# A minibinder against TsaE, change by change

The target is tRNA threonylcarbamoyladenosine biosynthesis protein TsaE, from the Bacteroidota/Chlorobiota group.

Target sequence: MKFKNISESDYIKLFDLIQKKDKSLKIFLFSGKVGSGKTTMIKSFTNKLSVNNNTSSPTFNIVNEYKDDDKKSIYHFDLYRLKSINDLVEIGFGEYINSGNYCFIEWPEIAYSFFVDKYISINISINSKNSRDIDITFH

Starting binder sequence: GLTPAERRRFSKQLRFLKGVAGAYRAKARRGEMTPRDRAFFQEVLDLILTVLARIEEVARANQ

However plausible they look, the structures and binding effects described here are computed predictions, not measurements.

## The binder's second helix

Q: The starting design is the first baseline. What does R36Q, in helix 2, do to it?

A: The predicted effect is neutral, and the change is not kept. Neither arginine nor glutamine makes a lasting contact with the target from this position.

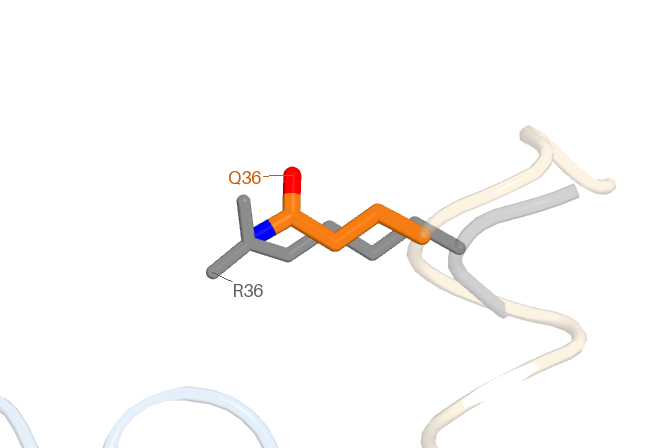
R36Q is shown with the old side chain gray and the new one orange; target residues, blue in close-ups, are too distant to appear here. Throughout, dashed lines are the polar contacts of just the one model drawn; the text counts only contacts that most of the models share.

Q: How does F40V+L47Y, also in helix 2, compare?

A: It ranks far worse. In the baseline, Phe40 lies against target Ile85, Ser113 and Phe114, and Leu47 against target Ile85 and Asn86. One side chain shrinks while the other grows, but the mutant cannot be placed reliably on the target, and either change could be responsible.

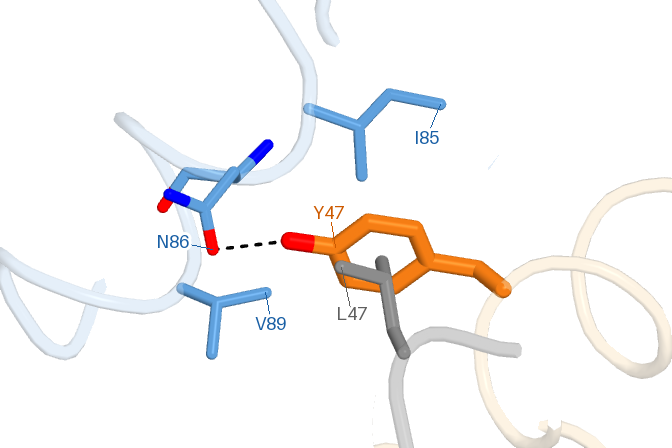
L47Y is shown with target Ile85, Asn86 and Val89.

## Around target Ser113 and Val116

Q: What follows from Y24D, in helix 1?

A: A large predicted loss. Binder Tyr24 hydrogen-bonds to the backbone of target Ser113 and rests against Val116. The short, charged aspartate probably cannot fill either role, though its position on the target is uncertain.

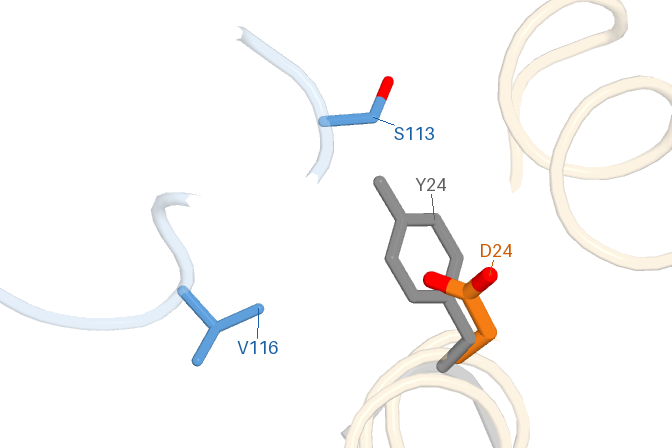
Y24D appears beside target Ser113 and Val116.

Q: And Y24F, at the same position?

A: This is also expected to reduce affinity sharply, and no dependable binding arrangement emerges. Phenylalanine keeps the ring and lacks only the hydroxyl, which suggests that the hydrogen bond to target Ser113 matters greatly.

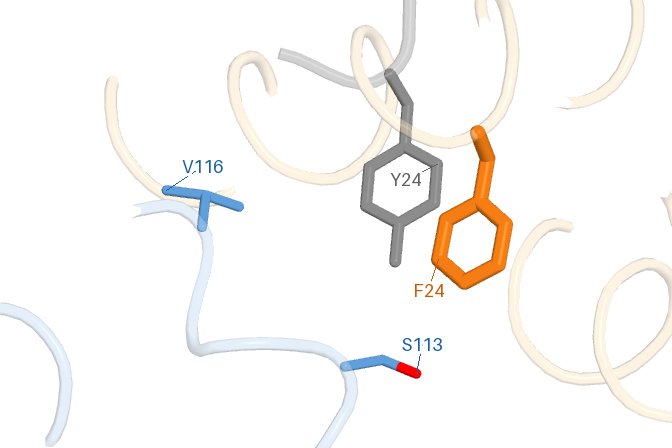
Y24F appears beside target Ser113 and Val116.

## Around target Asn86, Val89 and Phe114

Q: How does L17M+L47F, with one change in each helix, fare?

A: The predicted effect is strongly negative. Binder Leu17 normally meets target Val89, while Leu47 meets target Ile85 and Asn86. A ring at 47 may be too bulky, but the mutant's fit is too uncertain to confirm this.

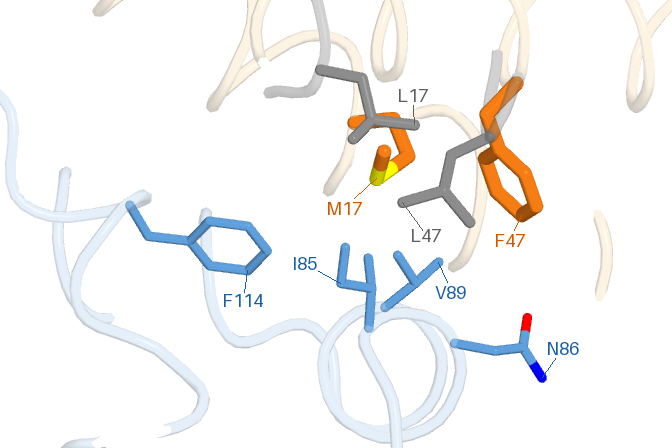
L47F and L17M are drawn with target Ile85, Asn86, Val89 and Phe114.

Q: What happens with L17F+V20F, in helix 1?

A: The mutant ranks far worse and has no well-defined placement. Binder Leu17 and Val20 already touch target Val89 and Phe114, respectively, so one or both rings may crowd those hydrophobic contacts.

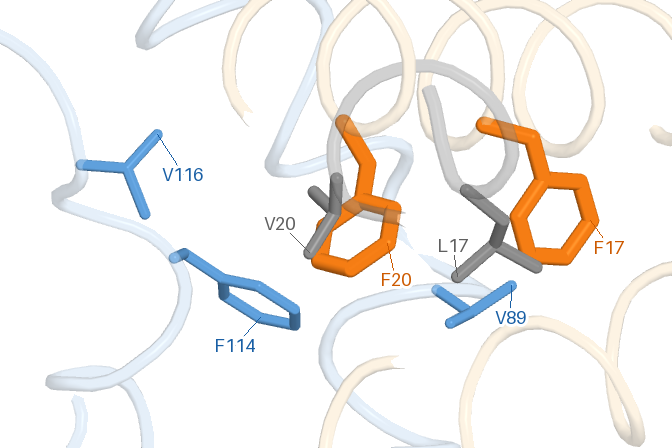
V20F and L17F are drawn with target Val89, Phe114 and Val116.

Q: What is the effect of L17M+L47S?

A: A predicted gain, making this the new baseline. Met17 keeps the contact with target Val89, while the small, polar Ser47 still touches target Ile85 and adds a hydrogen bond to Asn86.

Nearby, binder Glu43 gains a hydrogen bond to target Ser113, binder Thr50 reaches target Asn86, and binder Phe40 trades target Ile85 and Phe114 for Tyr112. Helix 2 may be settling differently, although this mutant alone cannot divide the credit between the changes.

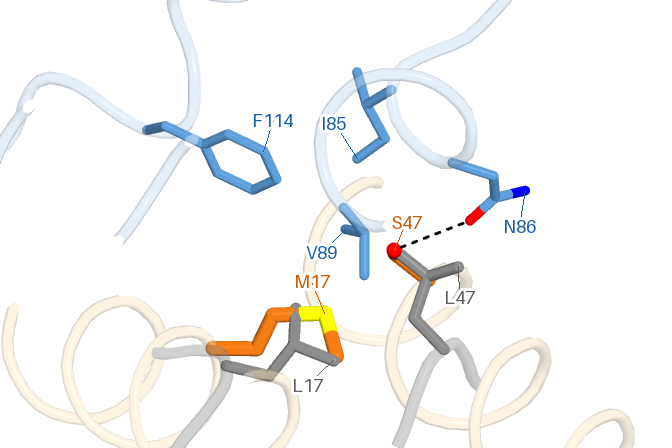
L47S and L17M are shown with target Ile85, Asn86, Val89 and Phe114.

Q: Where does R9K+V44I, one change per helix, rank?

A: It ranks better, and both changes carry forward. Arg9 has no stable partner, whereas Lys9 forms a salt bridge with target Glu90. Ile44 meets target Ser113 and Phe114 as valine does, with one more carbon, and binder Met17 now reaches Phe114 too. The charge pair, fuller packing or both could be helping.

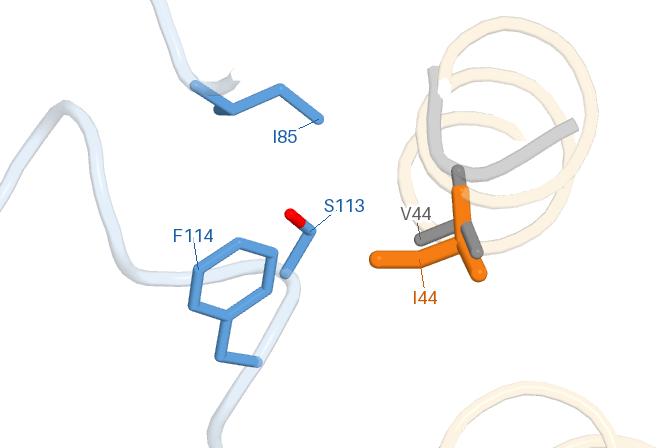
V44I is shown with target Ile85, Ser113 and Phe114.

## Polar and aromatic contacts on both helices

Q: What does K12L+F40M do?

A: Predicted affinity is about the same, so the baseline stands. Lys12's salt bridge with target Glu95 gives way to a glancing leucine contact, while Met40 retains phenylalanine's contacts with target Tyr112 and Ser113. Binder Met17 loses target Phe114, and binder Ser47 loses target Ile85. The salt bridge may be dispensable, or the changes may offset each other.

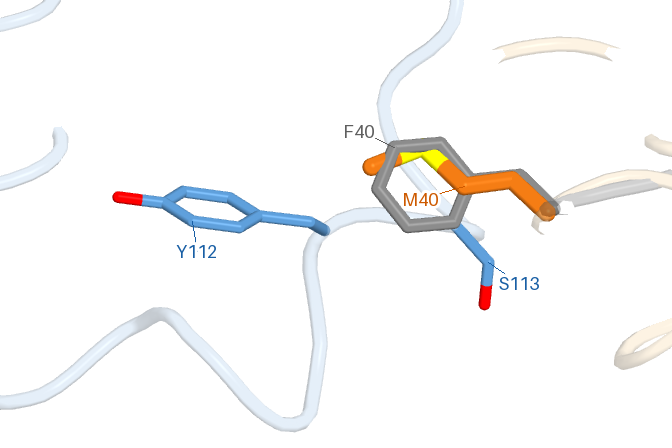
F40M appears with target Tyr112 and Ser113.

Q: How does the design respond to Q13I, in helix 1?

A: With a large predicted loss. In this baseline, Gln13 lies against target Val89 and hydrogen-bonds to its backbone. Isoleucine lacks the polar amide, a possible cause, but the mutant's own contacts cannot be established.

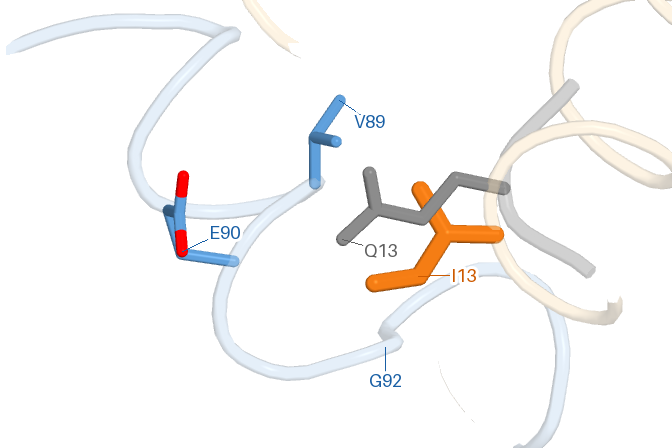
Q13I appears with target Val89, Glu90 and Gly92.

Q: What about A23P+Y24R, further along helix 1?

A: It ranks far worse, with no trustworthy model of the complex. Binder Ala23 and Tyr24 both touch target Val116, and Tyr24 bonds to the target backbone at Ser113. Proline tends to disrupt helices, and arginine replaces a rigid ring with a flexible, charged chain, so either could be at fault.

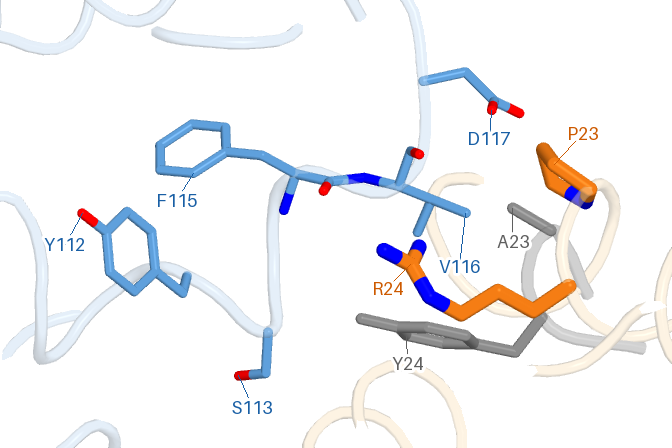
Y24R and A23P are overlaid on the earlier design's pose, with target Tyr112, Ser113, Phe115, Val116 and Asp117.

Q: What comes of F40Y, in helix 2?

A: It is expected to enhance affinity and joins the baseline. Both rings lie against target Tyr112 and Ser113, so the contacts do not explain the gain. The hydroxyl may suit partly polar surroundings, but no new hydrogen bond to the target appears.

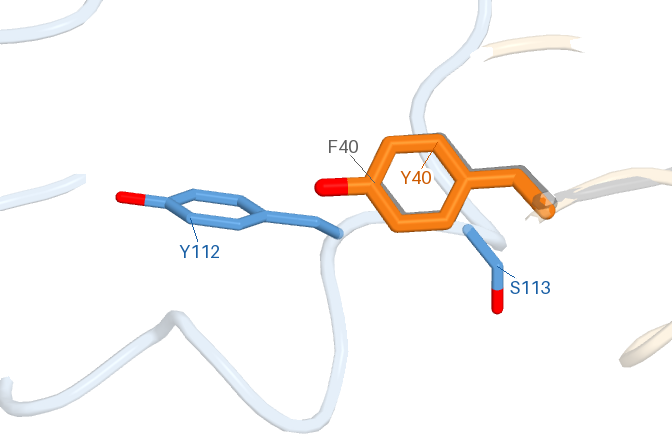
F40Y is drawn with target Tyr112 and Ser113.

Q: How does F16Y+K27I, in helix 1, turn out?

A: The predicted effect is strongly negative, and the binding geometry becomes unclear. Binder Phe16 nestles among target Gly94, Ile97, Asn98 and Phe114, while Lys27 only grazes target Val116. A hydroxyl forced into the snug site at 16 is the likelier cause, though neither change is tested alone.

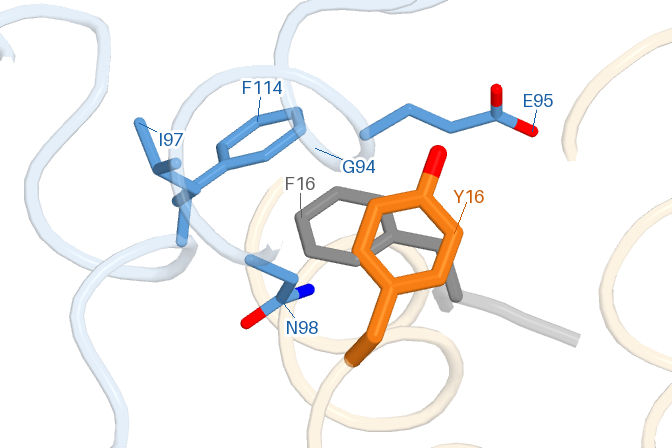
F16Y is drawn with target Gly94, Glu95, Ile97, Asn98 and Phe114.

## Target Val89 and the stretch from Tyr112 to Val116

Q: What does M17L, in helix 1, do?

A: The predicted effect is positive, so the original leucine returns to the baseline. Both residues touch target Val89, and the less flexible leucine may simply fit better. This hints that Ser47 drives the earlier gain from L17M+L47S, although other positions have since changed.

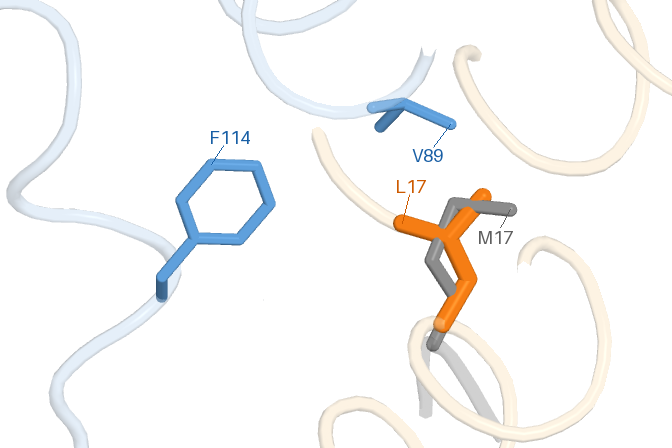
M17L is shown with target Val89 and Phe114.

Q: Where does Q13L, one turn away, rank?

A: Far worse. Leucine touches target Val89 just as glutamine does, so the contacts offer no explanation. Together with Q13I, the result suggests a preference for the polar amide, even though this baseline does not show its backbone hydrogen bond.

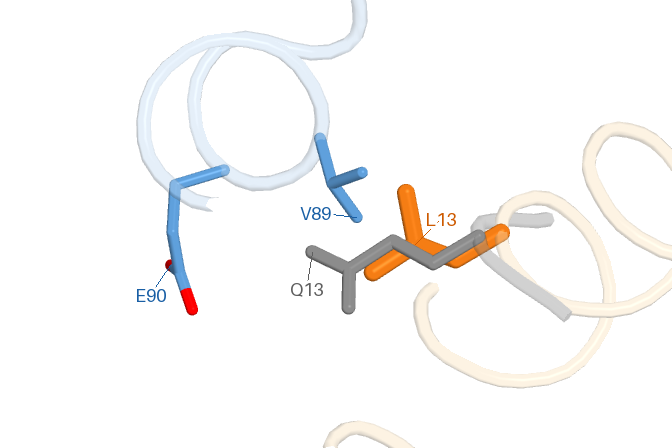
Q13L is shown with target Val89 and Glu90.

Q: What is the outcome of A23V+Y40D?

A: A large predicted loss. Val23 keeps alanine's contact with target Val116, but Asp40 loses target Tyr112 and retains only Ser113. Binder Tyr24 also stops nestling against that serine. New contacts from binder Leu17 to target Phe114 and from binder Val20 to target Val116 do not compensate. Trading a ring for a short acid is a plausible cause, but Val23 may contribute.

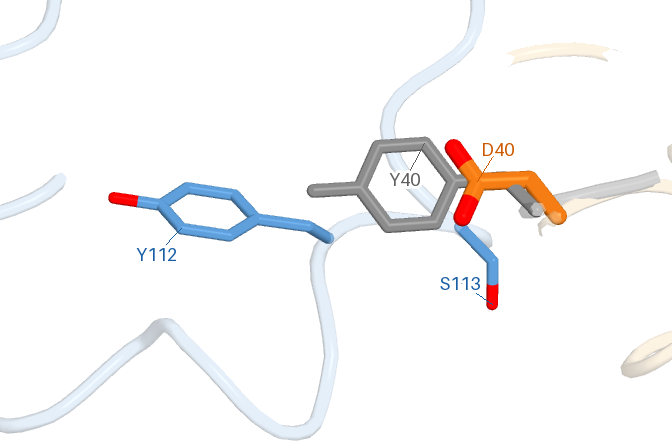
Y40D appears with target Tyr112 and Ser113.

Q: How does L17Q fare?

A: It is expected to reduce affinity greatly. Glutamine still reaches target Val89, but a polar amide probably suits that hydrophobic side chain poorly. Binder Ser47 also loses its hydrogen bond to target Asn86, while binder Phe16 picks up target Asn98.

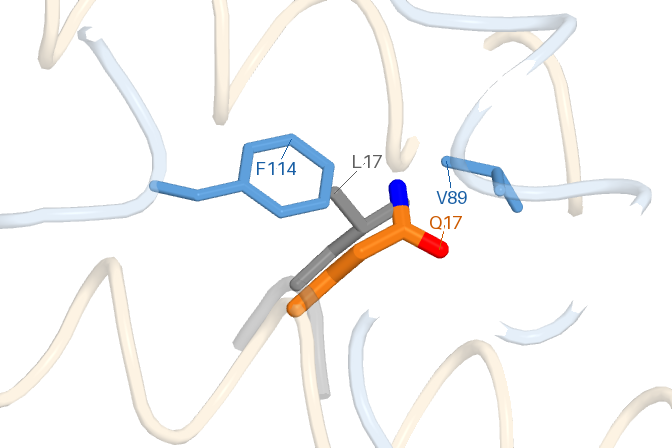
L17Q appears with target Val89 and Phe114.

Q: What happens with Y24L+S47N?

A: It ranks far worse and cannot be positioned with confidence. Both changes alter hydrogen-bonding residues: leucine cannot make Tyr24's bond to target Ser113, and asparagine may be too long to copy Ser47's bond to target Asn86. Earlier mutants suggest that losing Tyr24 could be enough.

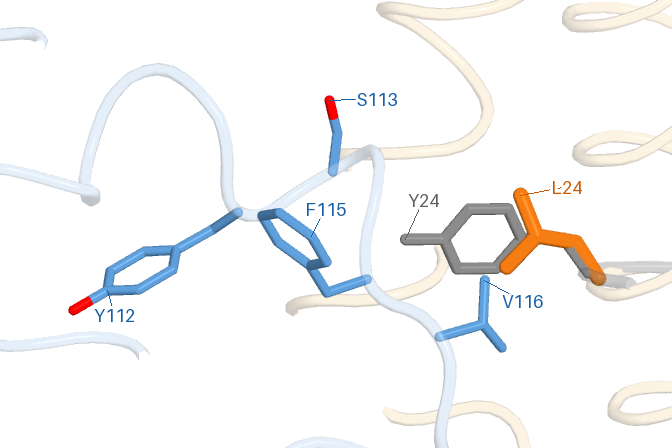
Y24L is overlaid on the earlier design's pose, with target Tyr112, Ser113, Phe115 and Val116.

## The whole interface

The best design carries R9K+F40Y+V44I+L47S. It ranks far better than the start, and its interface is confidently predicted.

Final sequence: GLTPAERRKFSKQLRFLKGVAGAYRAKARRGEMTPRDRAYFQEILDSILTVLARIEEVARANQ

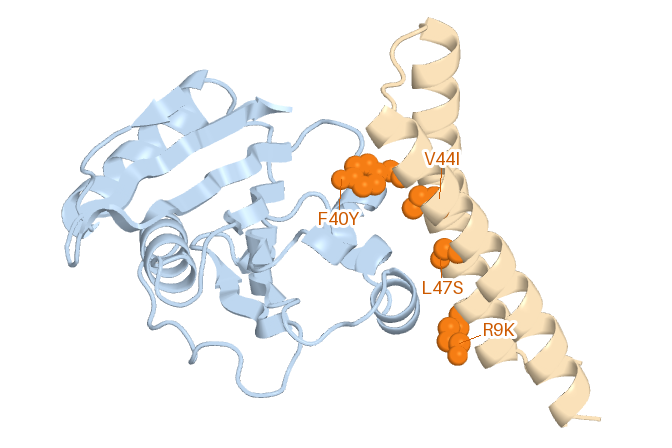
The final complex shows the target in pale blue, the binder in pale orange, and side chains that differ from the start as orange spheres.

On binder helix 1, the predictions favor a hydrophobic center of Phe16, Leu17 and Val20, facing target Val89, Ile97 and Phe114. Flanking it, they favor Gln13 beside target Val89, and Tyr24 with its hydroxyl bonded to the backbone of target Ser113. Binder Lys9 and Lys12 pair with target Glu90 and Glu95, though neither salt bridge is tested alone.

On helix 2, they favor Tyr40 against target Tyr112 and Ser113. Paired changes also support an aliphatic Ile44 against target Phe114 and a small, polar Ser47 bonded to target Asn86, with binder Glu43 and Thr50 completing this face.

The predictions argue most clearly against replacing Tyr24, making position 13 aliphatic or putting a polar amide at 17. With less certainty, because the changes come in pairs, they discourage rings at 17, 20 or 47, tyrosine at 16, proline at 23 and short side chains at 40.